The binder covers a surface of a Streptacidiphilus protein from the polyketide cyclase/dehydrase and lipid transport family. This surface combines a helical stretch, nonpolar at one end and rich in arginine at the other, with short pieces of strand and neighbouring loops. The structures and binding outcomes here are all computed from models, not measured.

Target sequence: MGVRLSPVTTDFLQSAPLRIVVTQRLGASREALFRELTQDASTWPQWWHEVSRAAYTGPGPYGVGAGRAVSLRGGVRFVESVLVWDEPERFVYRIEETNVPGAHAWMEEWLLTPGQGEGTTLRFTMAIEGHAALELPLQAVRPMVMRSIRRAMRRLEARAQQAG

The starting binder has 70 residues and meets the target with three helices: DLEDFFKKNDKEDNKEFYNDLKDFLDDNEKDRKDFVDDVKSDDDDDEKDDVLRFIAVLRAFSDKLRELIQ

This is the structural model for those sequences.
């Protein structure tokens, strides 16, 4: 069982005291990337290796208000609600519950803007507020988390390219 | 500074946070061991190093908190 987090609004993506932002230029269309991000949550472990399980919690079709359950390798668990589903450019979910100690608010954003040619500039934002003691370890692990996200984006790119 | 933070904050709040962290680490010990075992068998040395370093940071953080609360 997790702890219920504050139901922050999307302004939190800019105002959060802890923010990790990763941007990469990918050689896949926004439409294909958006589909890979959103169409089937259960595929997330195939491209983001630290994710062990992900699933929508109710029936489709999915969009704003959809619930997601996500587990990470190592035991972290999230219950999420989709706040933004602006296909093909923006996907935002808020963490409603987590077992991460000291977490108070948490939101993630995937922003897809046109890149060179038919490519995409993909930006991921992880926004967190938590117990002040978490700031130091989060700063220490920031490079490892950023590399994990960059690896995930390249695998997502490959999936989008194969799907077409 | 973590030490300065704990000296200036409510002693009971800091203890509660440490207890929550300890419970989280204890409750998920198997999942952490499984994660470590999985990455050690992985061919990607960079991913393995990041995961092992991440877990080392968590352990060092927990140890430091325990020292500061006692």

Each variant makes one replacement in the binder and is compared with the template, the best design up to that point.

Does the Asp50Trp variant outperform the template at binding?

Prediction: No, it underperforms by a wide margin. Asp50, in the binder's third helix, lies against the target's Met144 and forms salt bridges with its Arg147 and Arg151. Tryptophan keeps the methionine contact and reaches the target's Glu50, but cannot pair with arginine. The binder's Glu47 also loses its bridge to the target's Arg155. New bridges from the binder's Asp44 and Asp46 apparently do not compensate.

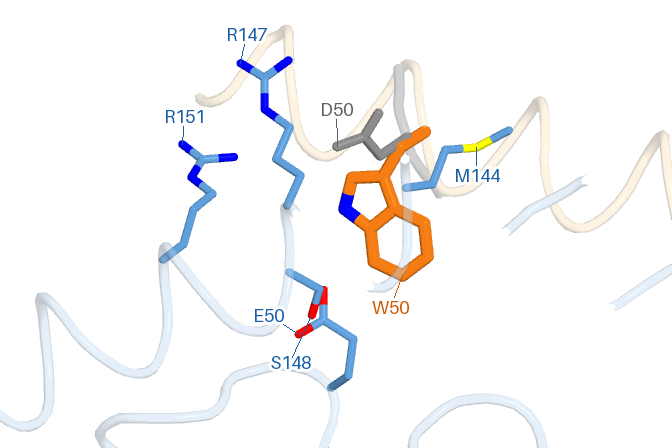
Asp50Trp near the target's Glu50, Met144, Arg147 and Arg151, with the old side chain gray, the new one orange and target residues blue. Throughout, dashed lines are the polar contacts of just the one model drawn; the text follows the consensus of the predictions, so the two can differ.

Is it true that Phe35Trp would impair recognition of the target?

Prediction: Not true; recognition would improve. Phe35, in the second helix, rests on the target's loop residues Arg73 and Gly74. Tryptophan keeps both contacts and extends to the target's Glu50, so its broader ring probably covers these loops more fully. This variant becomes the template.

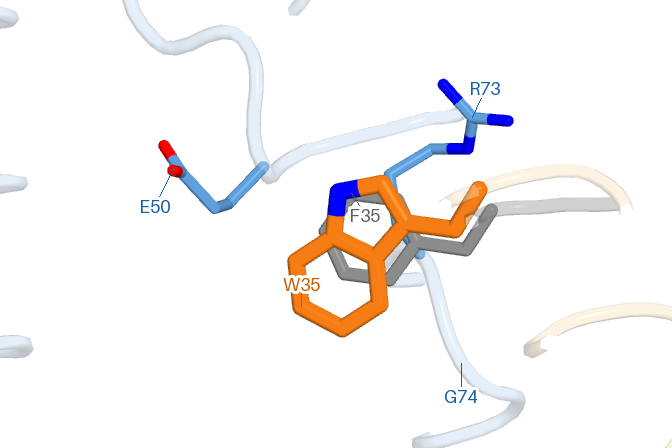
Phe35Trp beside the target's Glu50, Arg73 and Gly74.

Suppose someone swaps in Arg53Phe. Is that an upgrade for binding?

Prediction: No, more of a wash. In the third helix, arginine touches the target's Met144, whereas phenylalanine touches its Val141. Trading one nonpolar contact for another may leave little net change, and the template keeps Arg53.

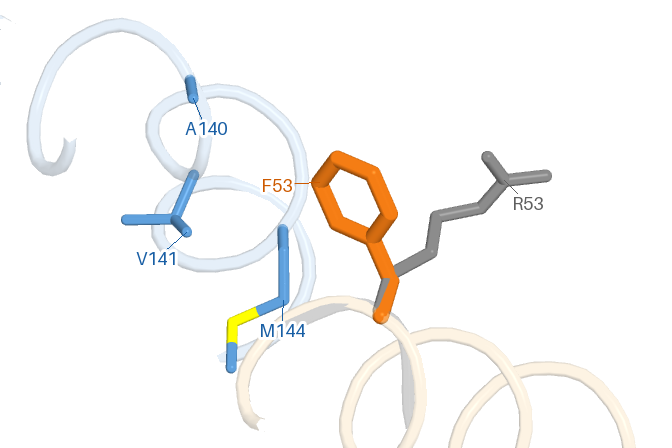
Arg53Phe with the target's Ala140, Val141 and Met144.

Does the Asp13Leu variant bind better than the template?

Prediction: No, they perform alike. Asp13, in the second helix, hydrogen-bonds to the target's His131. Leucine cannot make that bond and only grazes the histidine, which suggests that the bond contributes little.

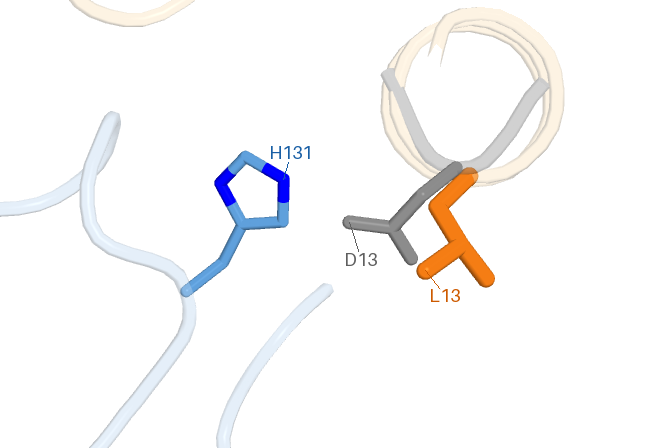
Asp13Leu next to the target's His131.

Asp20Leu would impair recognition of the target: true or false?

Prediction: True, recognition would be severely impaired. Asp20, in the second helix, only brushes the target's Pro101, while leucine settles against it. The binder's Phe5 shifts from the target's His131 and Ala132 to its Leu136, and the binder's Asp13 loses its hydrogen bond. These changes do not readily explain so large a drop, but they show that an added nonpolar contact is no guarantee of a better prediction.

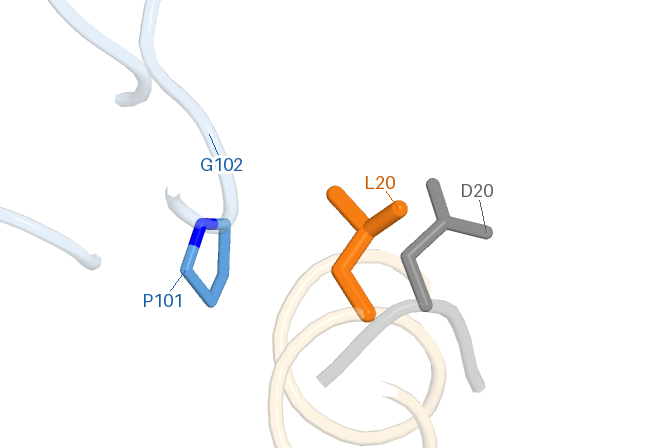
Asp20Leu near the target's Pro101 and Gly102.

Would swapping in Asp13Gln be an upgrade for binding?

Prediction: No, it makes little difference. Glutamine can form hydrogen bonds, yet it finds no lasting contact to replace the one between aspartate and the target's His131. As with leucine, the bond appears dispensable, and the template is unchanged.

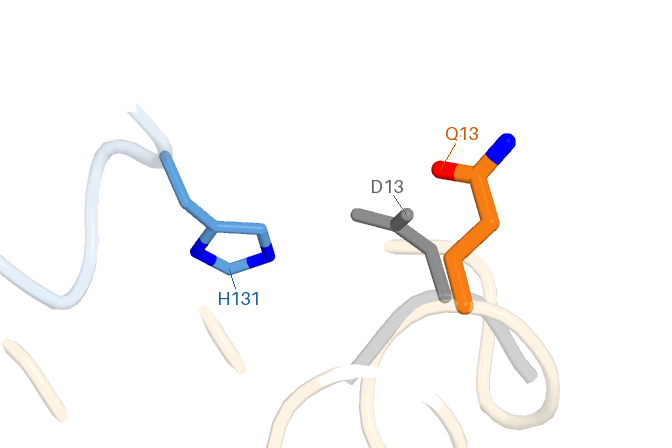
Asp13Gln alongside the target's His131.

Does the Trp35Glu variant outperform the template?

Prediction: No, it falls far behind. Tryptophan spans the target's Glu50, Arg73 and Gly74, but with glutamate the binder cannot be placed reliably, so its new contacts are unknown. Although an acid might seem a good partner for that arginine, it gives up the broad ring and may be repelled by the target's Glu50.

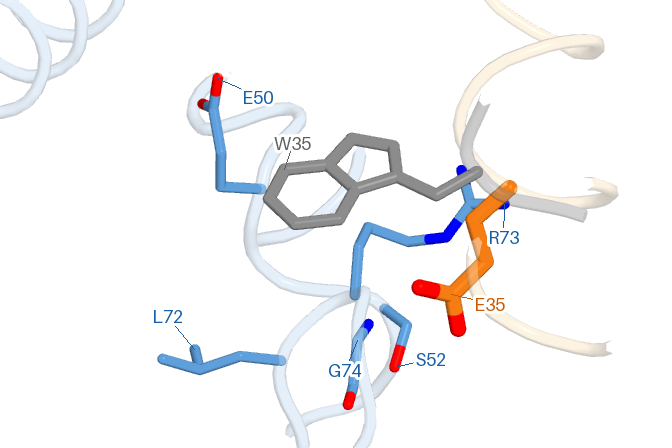
Trp35Glu laid onto the earlier design's pose, near the target's Glu50, Leu72, Arg73 and Gly74.

Is it true that Asp31Gly would impair recognition?

Prediction: True, recognition would suffer. Asp31, in the second helix, lies against the target's Gly74 and Gly75, where the lack of side chains allows a close approach to the backbone. Glycine in the binder makes no steady contact there. The lost fit is a likely cause, and glycine may also loosen the helix.

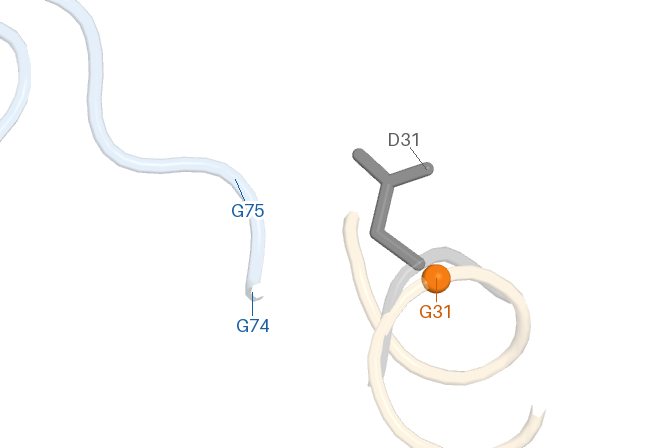
Asp31Gly facing the target's Gly74 and Gly75.

Suppose Asn28His is swapped in. Is that an upgrade?

Prediction: No, binding comes out about even. Asparagine and histidine both rest on the target's Gly75 from the second helix. The ring finds no further partner, which may be why it adds nothing, and Asn28 stays.

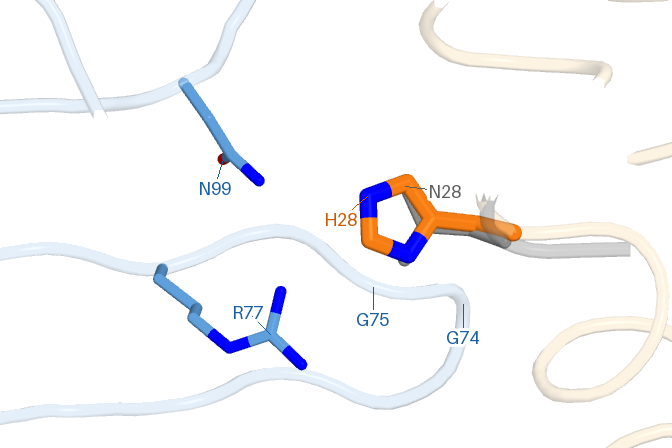
Asn28His among the target's Gly74, Gly75, Arg77 and Asn99.

Does the Phe5Asp variant outperform the template at binding?

Prediction: No, the two are on a par. Phe5, in the first helix, covers the target's His131, Ala132 and Ala133, whereas aspartate just skims its Leu136. Elsewhere, the binder's Asn14 and Trp35 gain hydrogen bonds to the target's His131 and His49, respectively. Either these offset the loss or the ring matters less than its contacts suggest.

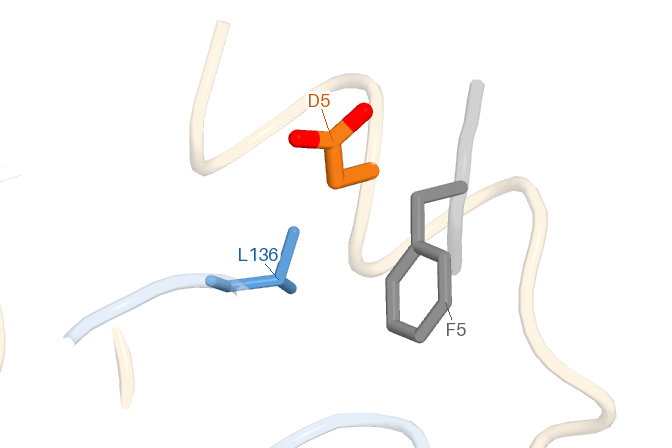
Phe5Asp near the target's Leu136, with the old binder laid onto the new pose.

Leu21Asp would impair recognition of the target: true or false?

Prediction: True, and the loss would be large. Leu21, in the second helix, sits against the target's Pro101. With aspartate, the model settles on no trustworthy arrangement of the complex. A proline ring offers nonpolar surface and no partner for a charge, so covering it with an acid is probably costly.

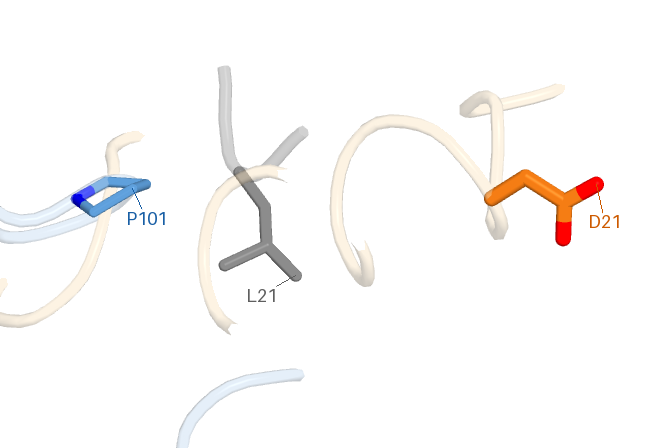
Leu21Asp laid onto the earlier design's pose, beside the target's Pro101.

If someone swaps in Val57Ile, is that an upgrade for binding?

Prediction: No, it is a wash. Val57, in the third helix, meets the target's Pro137, Ala140 and Val141. Isoleucine keeps the last two and loses the proline. This nonpolar patch seems to accept either branched side chain, and the template keeps valine.

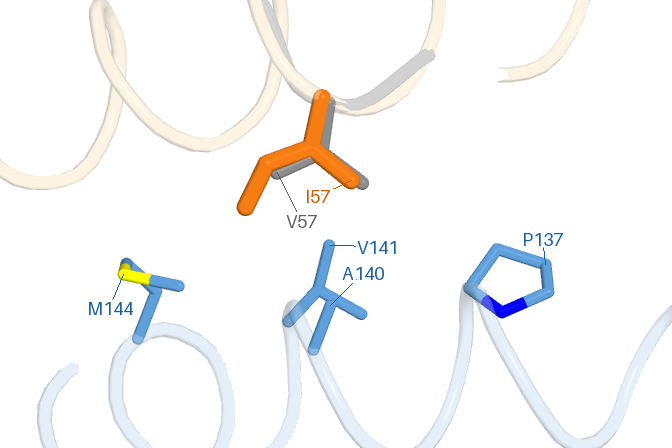
Val57Ile with the target's Pro137, Ala140, Val141 and Met144.

Does the Asp50Phe variant bind better than the template?

Prediction: No, it underperforms. Like tryptophan at this third-helix position, phenylalanine touches the target's Glu50 and Met144 but forfeits the salt bridges to its Arg147 and Arg151. The binder's Asp31 and Asp44 gain bridges to the target's Arg77 and Arg151, respectively, yet these seem a poor substitute.

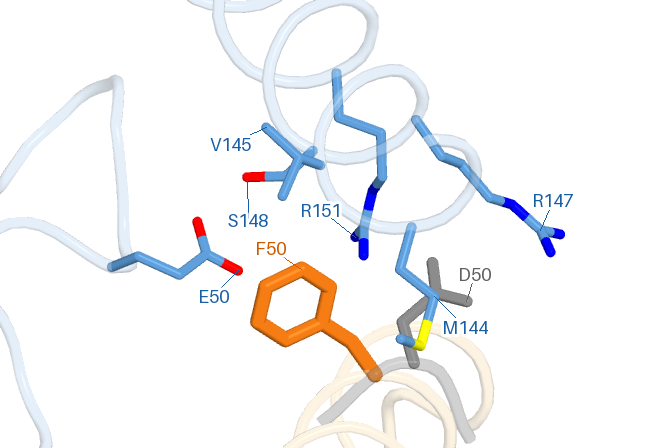
Asp50Phe near the target's Glu50, Met144, Arg147 and Arg151.

Is it true that Asp50Trp would impair recognition now that the template carries Trp35?

Prediction: True, recognition would be impaired, though the drop is smaller than before. The ring contacts the target's Glu50, Met144 and Ser148, while aspartate's two salt bridges again disappear. Every aromatic replacement here points to the value of a negative charge beside the target's Arg147 and Arg151, although bulk may also be a problem. Asp50 stays.

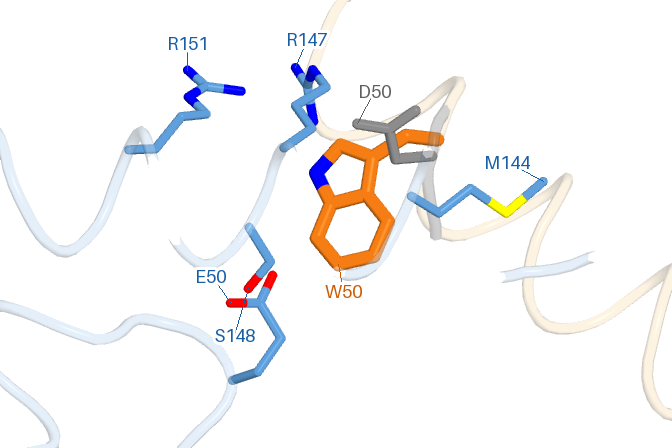
Asp50Trp with the target's Glu50, Met144, Arg147, Ser148 and Arg151.

Suppose someone swaps in Phe54Leu. Is that an upgrade?

Prediction: No, binding is much the same. Phe54, in the third helix, leans on the target's Val141, while the smaller leucine only lightly touches that valine and the target's Met144. Close contact from a ring appears unnecessary here.

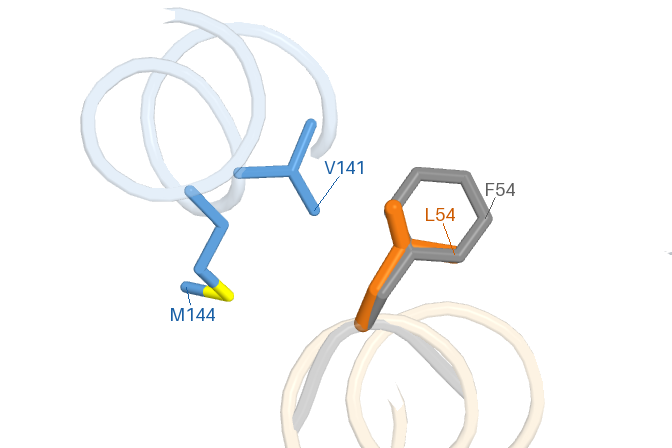
Phe54Leu opposite the target's Val141 and Met144.

Does the Phe17Leu variant outperform the template?

Prediction: No, they perform alike. From the second helix, Phe17 reaches the target's Pro101, Gly102, His131, Ala133 and Leu134. Leucine retains only Pro101 and His131. However, the binder's Phe6 picks up Ala133 and its Phe61 picks up Leu134, so neighbouring rings may take up the slack. The template keeps Phe17.

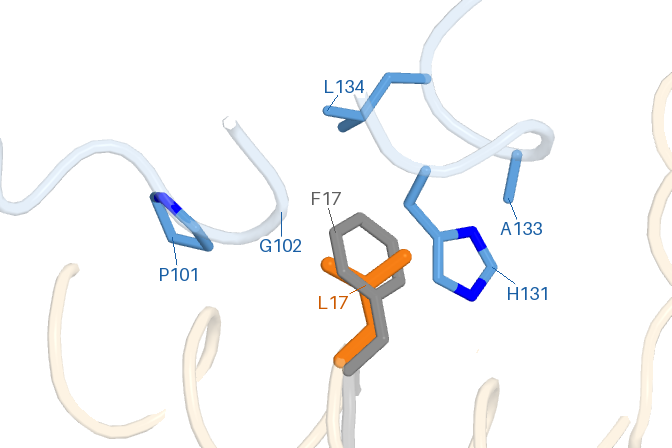
Phe17Leu among the target's Pro101, Gly102, His131, Ala133 and Leu134.

Leu21Phe would impair recognition of the target: true or false?

Prediction: False; recognition would improve. Both side chains contact the target's Pro101, which the binder's Phe17 now leaves. Elsewhere, the binder's Leu2 takes over from its Phe5 on the target's Ala133. The contacts alone do not explain the gain, but aromatic rings often stack well on proline, and a nonpolar preference also fits the aspartate result. This variant becomes the template.

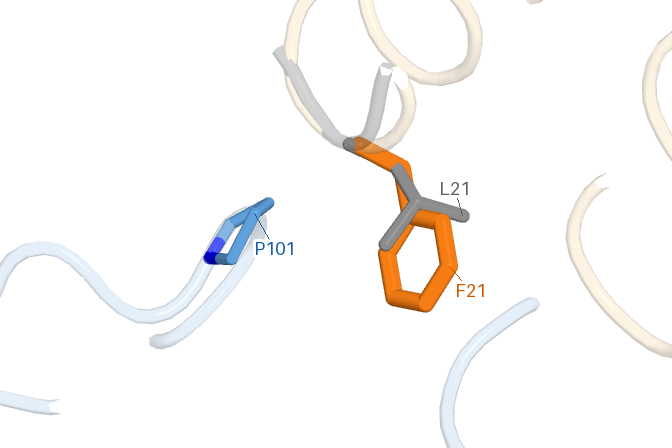
Leu21Phe against the target's Pro101.

The best design overall carries Phe35Trp and Leu21Phe. It is predicted to bind far better than the starting binder, with a confidently modelled interface.

Final sequence: DLEDFFKKNDKEDNKEFYNDFKDFLDDNEKDRKDWVDDVKSDDDDDEKDDVLRFIAVLRAFSDKLRELIQ

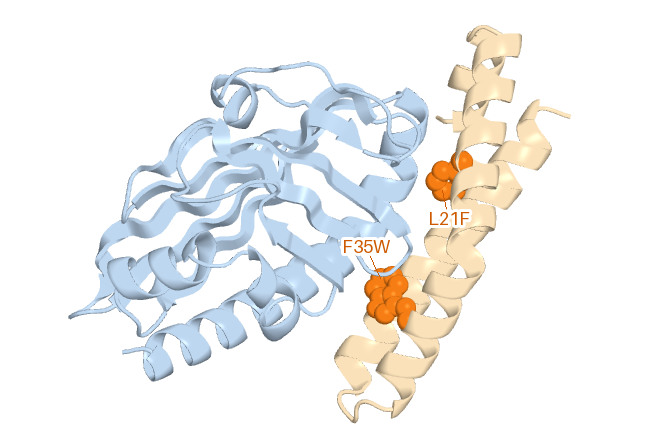
The whole final complex, with the target pale blue, the binder pale orange and the side chains that differ from the start as orange spheres.

For this target, the predictions favor two aromatic side chains on the binder's second helix: phenylalanine at 21 against the target's Pro101, and tryptophan at 35 across its Glu50, Arg73 and Gly74. They also favor keeping binder Asp31 against the target's glycine turn, and binder Asp50 paired with the target's Arg147 and Arg151. Binder positions 5, 13, 17, 28, 53, 54 and 57 tolerate the single replacements tried, though none brings a predicted gain. The choices to avoid, by these predictions, are aspartate at 21, glutamate at 35, glycine at 31, leucine at 20 and an aromatic ring in place of the acid at 50.